# Fitting a minibinder to a DUF3599 protein

Let's begin with a histidine. It sits beside a second histidine on a strand of our target, a DUF3599 family protein from an unclassified Exiguobacterium, and its ring can both stack and form hydrogen bonds. The sequence we have may be just one domain.

Here is the target: MAFEEMLSDRCTIKRQIPLEPSYDDYGNPVTETTLGTIATNVPCYMVRKTHDLIQSTSYQTLRENWKVTFPIDADVQVNDILIIDDMELVAGTPRNVKDHHLSVFATQDIAL

And here is the starting minibinder, 78 residues long: DDEEEEKRKELKMRYNMLMMLLKEMGVFQELSAKVQKIVDNGPEEKIVEEIEKELKKQNSPFVSAALFNLYEIADLLQ

Backbone model:
């Protein structure tokens, strides 16, 4: 089985990108961002690792932790939104593994 | 427990896959003992690098998959 055949999942990558600079009524610069699509149908391999229960005084959240393997040339950055199998994951900092592939830990928060 | 069981299952799968790939590439007799050392004693960087170097010498379409499984085994055992 070749490595490319092991990457059976497909990812859409989204990222906050800056809009044109603008100015408020006082002449101060204002920078806004919008969620843009960086790439679609990016091959990857997703494995669930762990889960954490996060509690506050008013709600509970289950944090699903995933590891997502990408080809070395994938354009993934920290805080990107990774859409895989209708799940939206928030990317951690990509780790370059021996110039062979990228390993990305990503999380999904689920309200309980 | 559940996390350890999932880690153990993944390790077994990666180990079996790597050993199968070593056999397909004809280097099982050369490399299997070194892979076993990583599993038994932990992923000492020197041993991982020795396996990596030997795999990269192979003219095979399976080298990249073998490297992936090697790196995943090392990561799971850290």
């Amino acid at each position: 089985m070749a490595f490319e055949e092991m990457l059976s999942d497909r990812c859409t990558i989204k990222r906050q990108i800056p809009l044109e600079p603008s100015y408020d009524d006082y002449g101060n610069p204002v920078t806004e961002t919008t969620l843009g699509t960086i790439a679609t149908n990016v091959p990857c391999y997703m494995v669930r690792k762990t889960h954490d229960l996060i509690q506050s005084t008013s709600y509970q959240t289950l944090r699903e932790n995933w590891k997502v393997t990408f080809p070395i040339d994938a354009d993934v950055q920290v805080n990107d939104i990774l859409i895989i199998d209708d799940m939206e994951l928030v990317a951690g900092t990509p780790r370059n593994v021996k110039d062979h592939h990228l390993s990305v830990f990503a999380t999904q928060d689920i309200a309980l | 427990d559940d996390e350890e069981e999932e880690k153990r299952k993944e390790l077994k799968m990666r180990y079996n896959m790597l050993m199968m790939l070593l056999k397909e590439m004809g280097v099982f007799q050369e490399l299997s003992a070194k892979v076993q050392k990583i599993v038994d004693n932990g992923p000492e960087e020197k041993i991982v690098e020795e396996i990596e170097k030997e795999l990269k010498k192979q003219n095979s379409p399976f080298v990249s998959a073998a490297l992936f499984n090697l790196y995943e085994i090392a990561d799971l055992l850290q």

That histidine is the target's H100. The binder's fourth helix lay against it and a hydrophobic patch around F3 and M6, while the binder's first helix reached toward the target's K49 and T50.

A script chose the mutations, applying each trial to the best binder so far, which I'll call the current lead. Every structure and binding change here was predicted by computation, and none was measured.

## 1. Position 14

With R to Y at position 14, predicted binding fell sharply. This helix 1 arginine had hydrogen-bonded to the target's Y45. Perhaps a rigid ring fitted poorly where a flexible chain had been, but the variant gave no reliable pose to inspect.

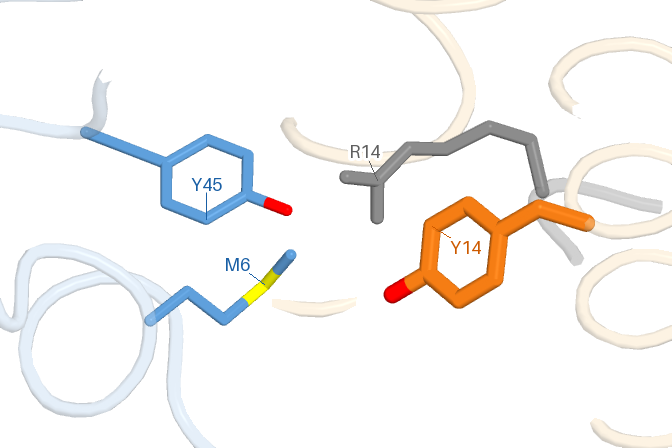
R to Y at position 14 near the target's M6 and Y45, overlaid on the earlier pose, with the old side chain gray, the new one orange and target residues blue. These views use one predicted model apiece and draw its polar contacts as dashes; a bond that most other predictions lack is treated as absent in the text.

## 2. Positions 21 and 71

The variant with L to F at position 21 and Y to L at position 71 was predicted to bind far worse. The binder's L21 had only grazed the target's M1, whereas its Y71, on helix 4, had rested against V97, K98, H100 and H101. Losing that broad ring was a plausible cause, but the mutations came together and the pose was uncertain.

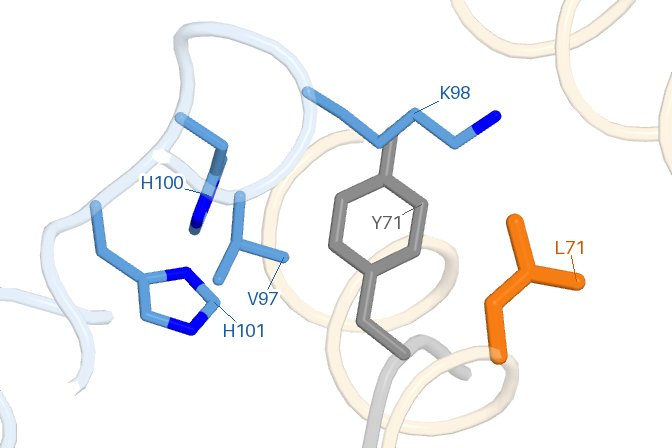
Y to L at position 71, overlaid on the earlier pose, with the target's V97, K98, H100 and H101.

## 3. Positions 52 and 67

Between the current lead and a variant with E to D at position 52 and L to T at position 67, the better predicted binder was the lead. The binder's E52, on helix 3, had brushed the target's K98, and its L67 had leaned on H100. Both replacements were shorter and may have lost reach, though no dependable pose emerged.

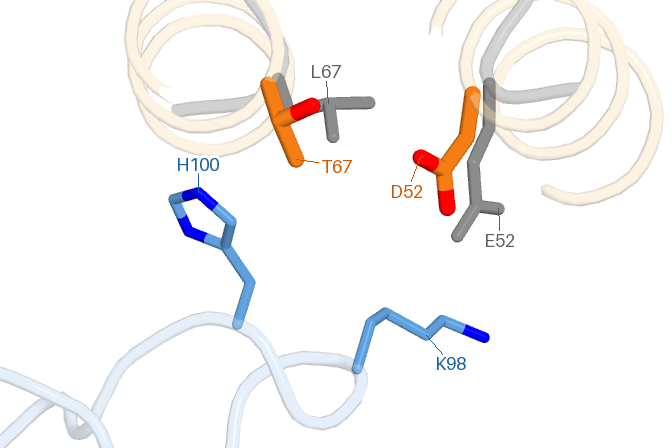
L to T at position 67 and E to D at position 52, with the target's K98 and H100.

## 4. Positions 68 and 71

Next we modeled F to T at position 68 with Y to Q at position 71, and they appeared to impair binding severely. The binder's F68 had nestled among the target's F3, M6, T69 and H101. The variant could not be placed with confidence, presumably because smaller polar groups had replaced two interface rings at once.

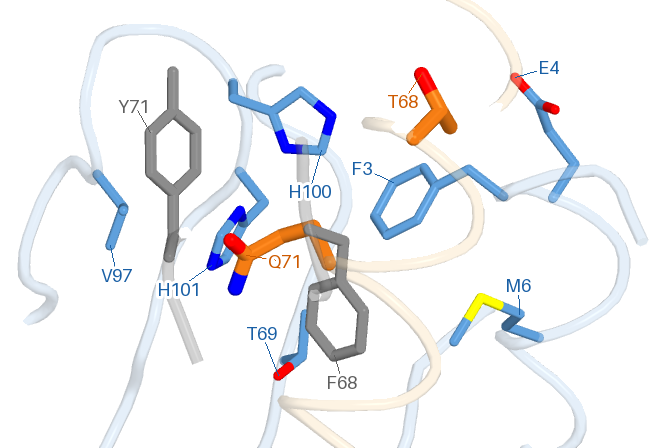
F to T at position 68 and Y to Q at position 71, overlaid on the earlier pose, near the target's F3, M6, V97 and H100.

## 5. Positions 64 and 71

With S to E at position 64 and Y to F at position 71, predicted binding appeared essentially unaffected. The glutamate kept serine's contact with the target's F3 and a hydrogen bond to H100, but lost the backbone bond. Phenylalanine still covered the target's K98 and H100, though not V97 or H101. Elsewhere, polar contacts were both gained and lost, perhaps balancing out. The lead stayed.

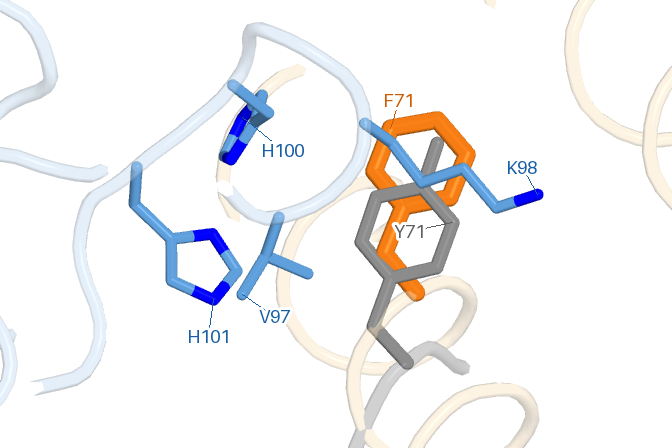
Y to F at position 71, with the target's V97, K98, H100 and H101.

## 6. Position 75

The variant with D to I at position 75 was expected to bind far worse. This helix 4 aspartate had formed salt bridges with the target's K67 and R95. Isoleucine offers those positive charges no partner, which may explain why no convincing pose was found.

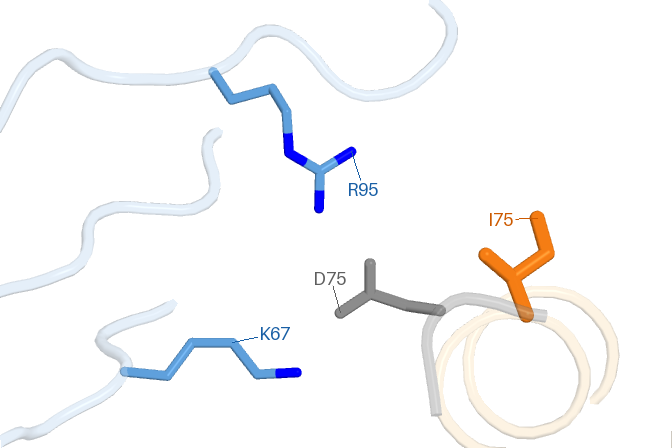
D to I at position 75, overlaid on the earlier pose, with the target's K67 and R95.

## 7. Positions 62 and 68

Of the current lead and a variant with F to M at position 62 and F to W at position 68, the better predicted binder was the variant. Methionine loosened the contact with the target's M1. Tryptophan kept the target's F3, M6 and T69, gave up H101, and added L7, Y45 and H100.

The larger ring plausibly filled the patch better, although this trial didn't isolate it. The binder's M17 also met the target's M6, its E6 paired with R48, and its R14 lost the bond to Y45. Both mutations went forward.

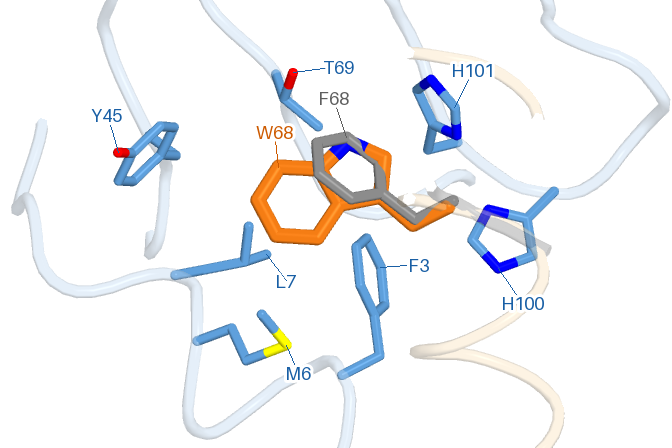
F to W at position 68, with the target's F3, M6, L7, Y45, T69 and H100.

## 8. Position 75

Here we modeled D to Y at position 75, and it appeared to weaken binding greatly. In the current lead, the aspartate still paired with the target's K67. Like isoleucine, tyrosine left the pose unresolved, suggesting that this spot needed a small, negative side chain.

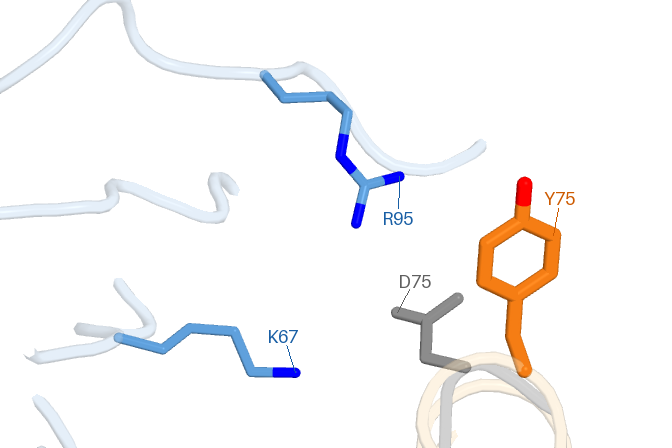
D to Y at position 75, overlaid on the earlier pose, with the target's K67 and R95.

## 9. Position 10

With E to K at position 10, predicted binding was greatly diminished. This helix 1 glutamate had formed a salt bridge with the target's K49. There was no trustworthy pose, but reversing the charge likely turned attraction into repulsion.

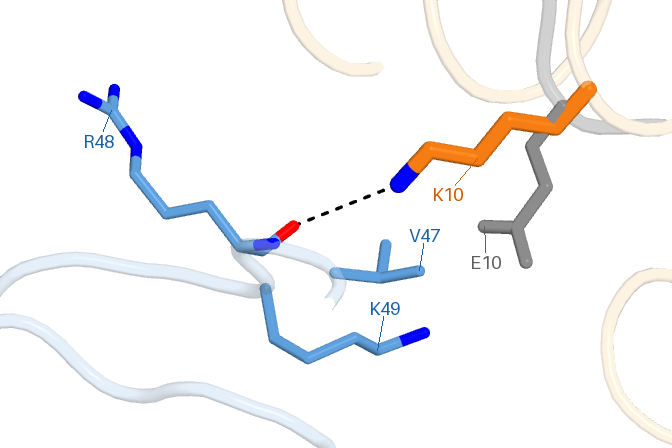
E to K at position 10, with the target's V47, R48 and K49.

## 10. Position 72

The variant with E to Q at position 72 probably bound worse, according to the prediction. On helix 4, a salt bridge to the target's K67 became a hydrogen bond. The binder's E10 also lost the target's K49, and its W68 lost L7. Since glutamine has nearly glutamate's shape, the charge seemed to matter.

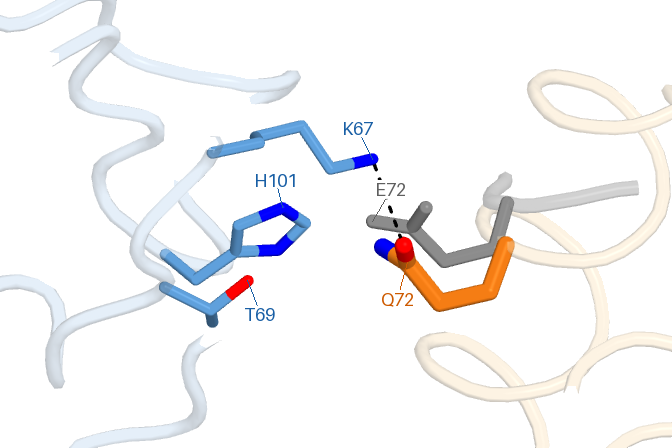
E to Q at position 72, with the target's K67, T69 and H101.

## 11. Position 3

Of the current lead and the variant with E to D at position 3, the prediction favored the variant. Near the start of helix 1, aspartate kept glutamate's contact with the target's T50 and added a hydrogen bond to H51. The shorter chain may have positioned its carboxylate better. This became the lead.

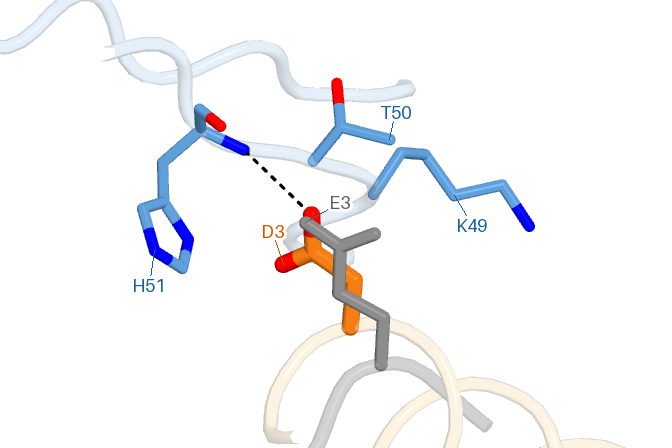
E to D at position 3, with the target's K49, T50 and H51.

## 12. Positions 3 and 17

We then modeled D to Y at position 3 with M to F at position 17, and binding appeared to suffer badly. The binder adopted another pose. Tyrosine left the target's T50 and H51 and merely skimmed D85, while phenylalanine found no lasting replacement for methionine's contact with M6. Either bulky ring could have disturbed helix 1's fit.

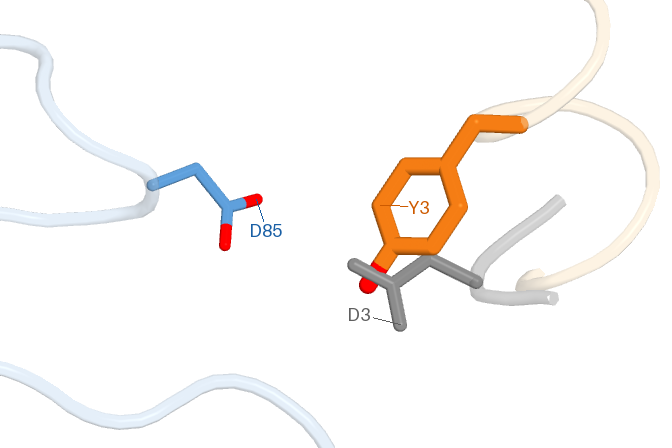
D to Y at position 3 near the target's D85, with the old binder overlaid on the new pose.

## 13. Positions 43 and 68

With P to A at position 43 and W to F at position 68, predicted binding was diminished. Position 43, in a loop, had no persistent target contact either way. Phenylalanine regained the target's H101 but surrendered L7, Y45 and H100, and the binder's M17 lost M6. Its R14 and A65 recovered contacts, apparently without compensating. That supported tryptophan, though losing proline could have affected the fold.

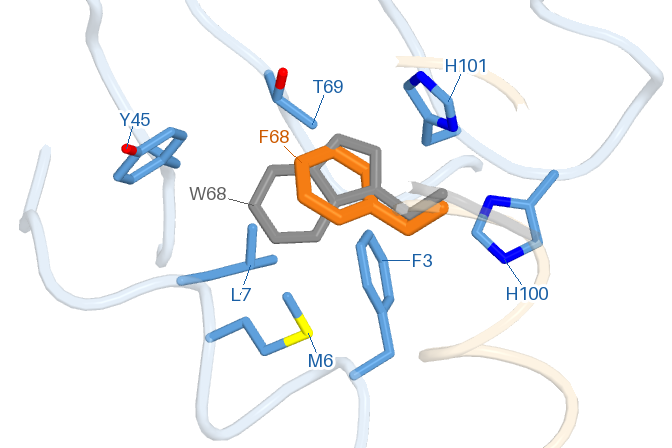
W to F at position 68, with the target's F3, M6, L7, Y45, H100 and H101.

## 14. Positions 3 and 64

The variant with D to S at position 3 and S to L at position 64 was predicted to bind much worse. Aspartate had hydrogen-bonded to the target's H51, and serine to H100. Leucine's side chain cannot make such bonds, but without a credible pose I can't divide the blame.

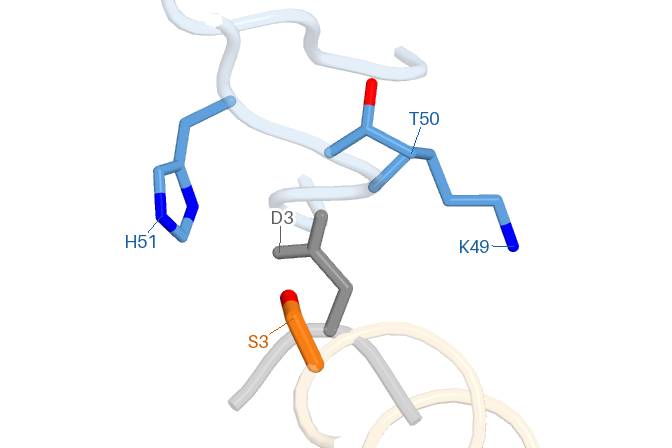
D to S at position 3, overlaid on the earlier pose, with the target's K49, T50 and H51.

## 15. Positions 6 and 62

Between the current lead and a variant with E to Q at position 6 and M to H at position 62, the better predicted binder was the variant. Position 6 only brushed the target's R48, before and after. Histidine, on helix 4, turned a glancing contact with the target's M1 into packing plus a hydrogen bond to its backbone. That was the likelier contributor, though untested alone. Both were kept.

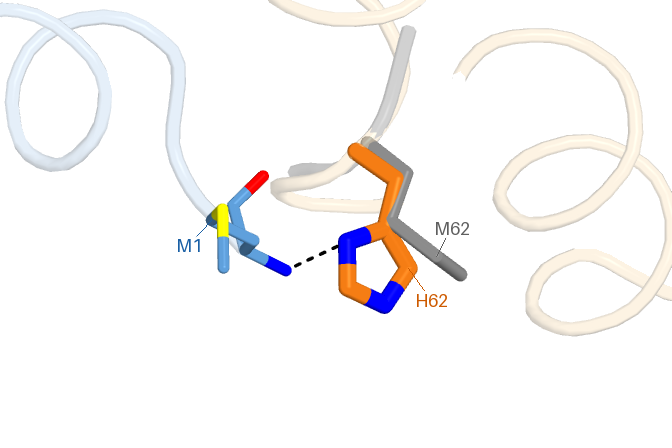
M to H at position 62, with the target's M1.

## 16. Positions 68 and 71

Now we modeled W to Y at position 68 with Y to S at position 71, and they appeared to impair binding heavily. The pose changed: the new tyrosine lay against the target's V97 and H101, away from F3 and M6, while serine held no stable contact. Shrinking both side chains probably undermined helix 4's seating.

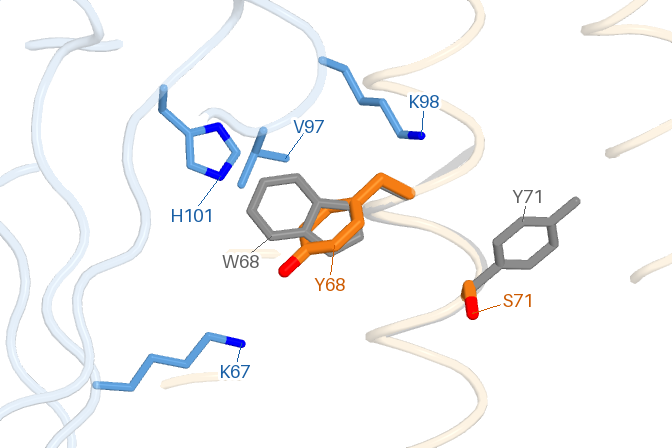
W to Y at position 68 and Y to S at position 71, near the target's V97, K98 and H101, with the old binder overlaid on the new pose.

## 17. Positions 14 and 68

With R to F at position 14 and W to F at position 68, predicted binding dropped steeply. Position 68 again lost the target's L7, Y45 and H100 and regained H101. Yet the binder's F14 packed against Y45, which arginine had by then only grazed, and its E10 and M17 gained contacts with the target's V47 and M1. The contacts didn't explain so large a drop.

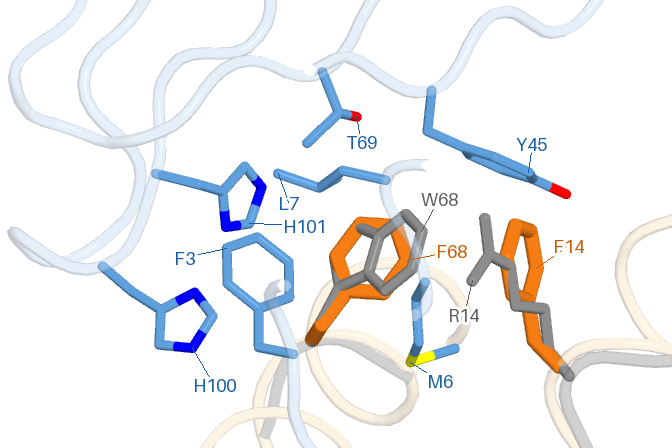
W to F at position 68 and R to F at position 14, with the target's F3, M6, L7, Y45 and H100.

## What this target wants

The best design came from trial 15, with a confidently modeled interface and far better predicted binding than the start. Overall it carried E to D at position 3, E to Q at position 6, F to H at position 62 and F to W at position 68.

Here is its sequence: DDDEEQKRKELKMRYNMLMMLLKEMGVFQELSAKVQKIVDNGPEEKIVEEIEKELKKQNSPHVSAALWNLYEIADLLQ

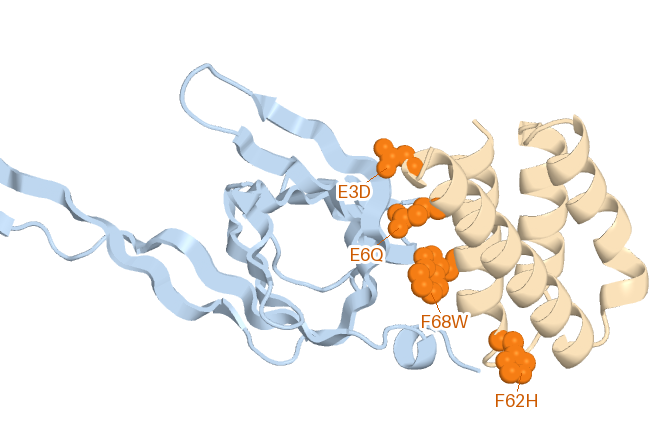
The final complex, with the target pale blue, the binder pale orange and side chains that differ from the start as orange spheres.

So what did the predictions favor? At the center, they favored a large ring at binder position 68, best of all tryptophan, over the target's F3, M6, L7 and Y45. They also favored an aromatic at 71, against the target's K98 and H100. Nearby, the best design used a hydrogen-bonding serine at 64 and leucine at 67 for the target's H100, and histidine at 62 for M1.

Around that center, they favored acids: binder D3 for the target's H51, E10 for K49, and E72 and D75 for K67. They disfavored neutralizing or reversing those charges, shrinking the central rings, and putting an aromatic at 14. Several of these preferences rested on paired mutations, and all await experiment.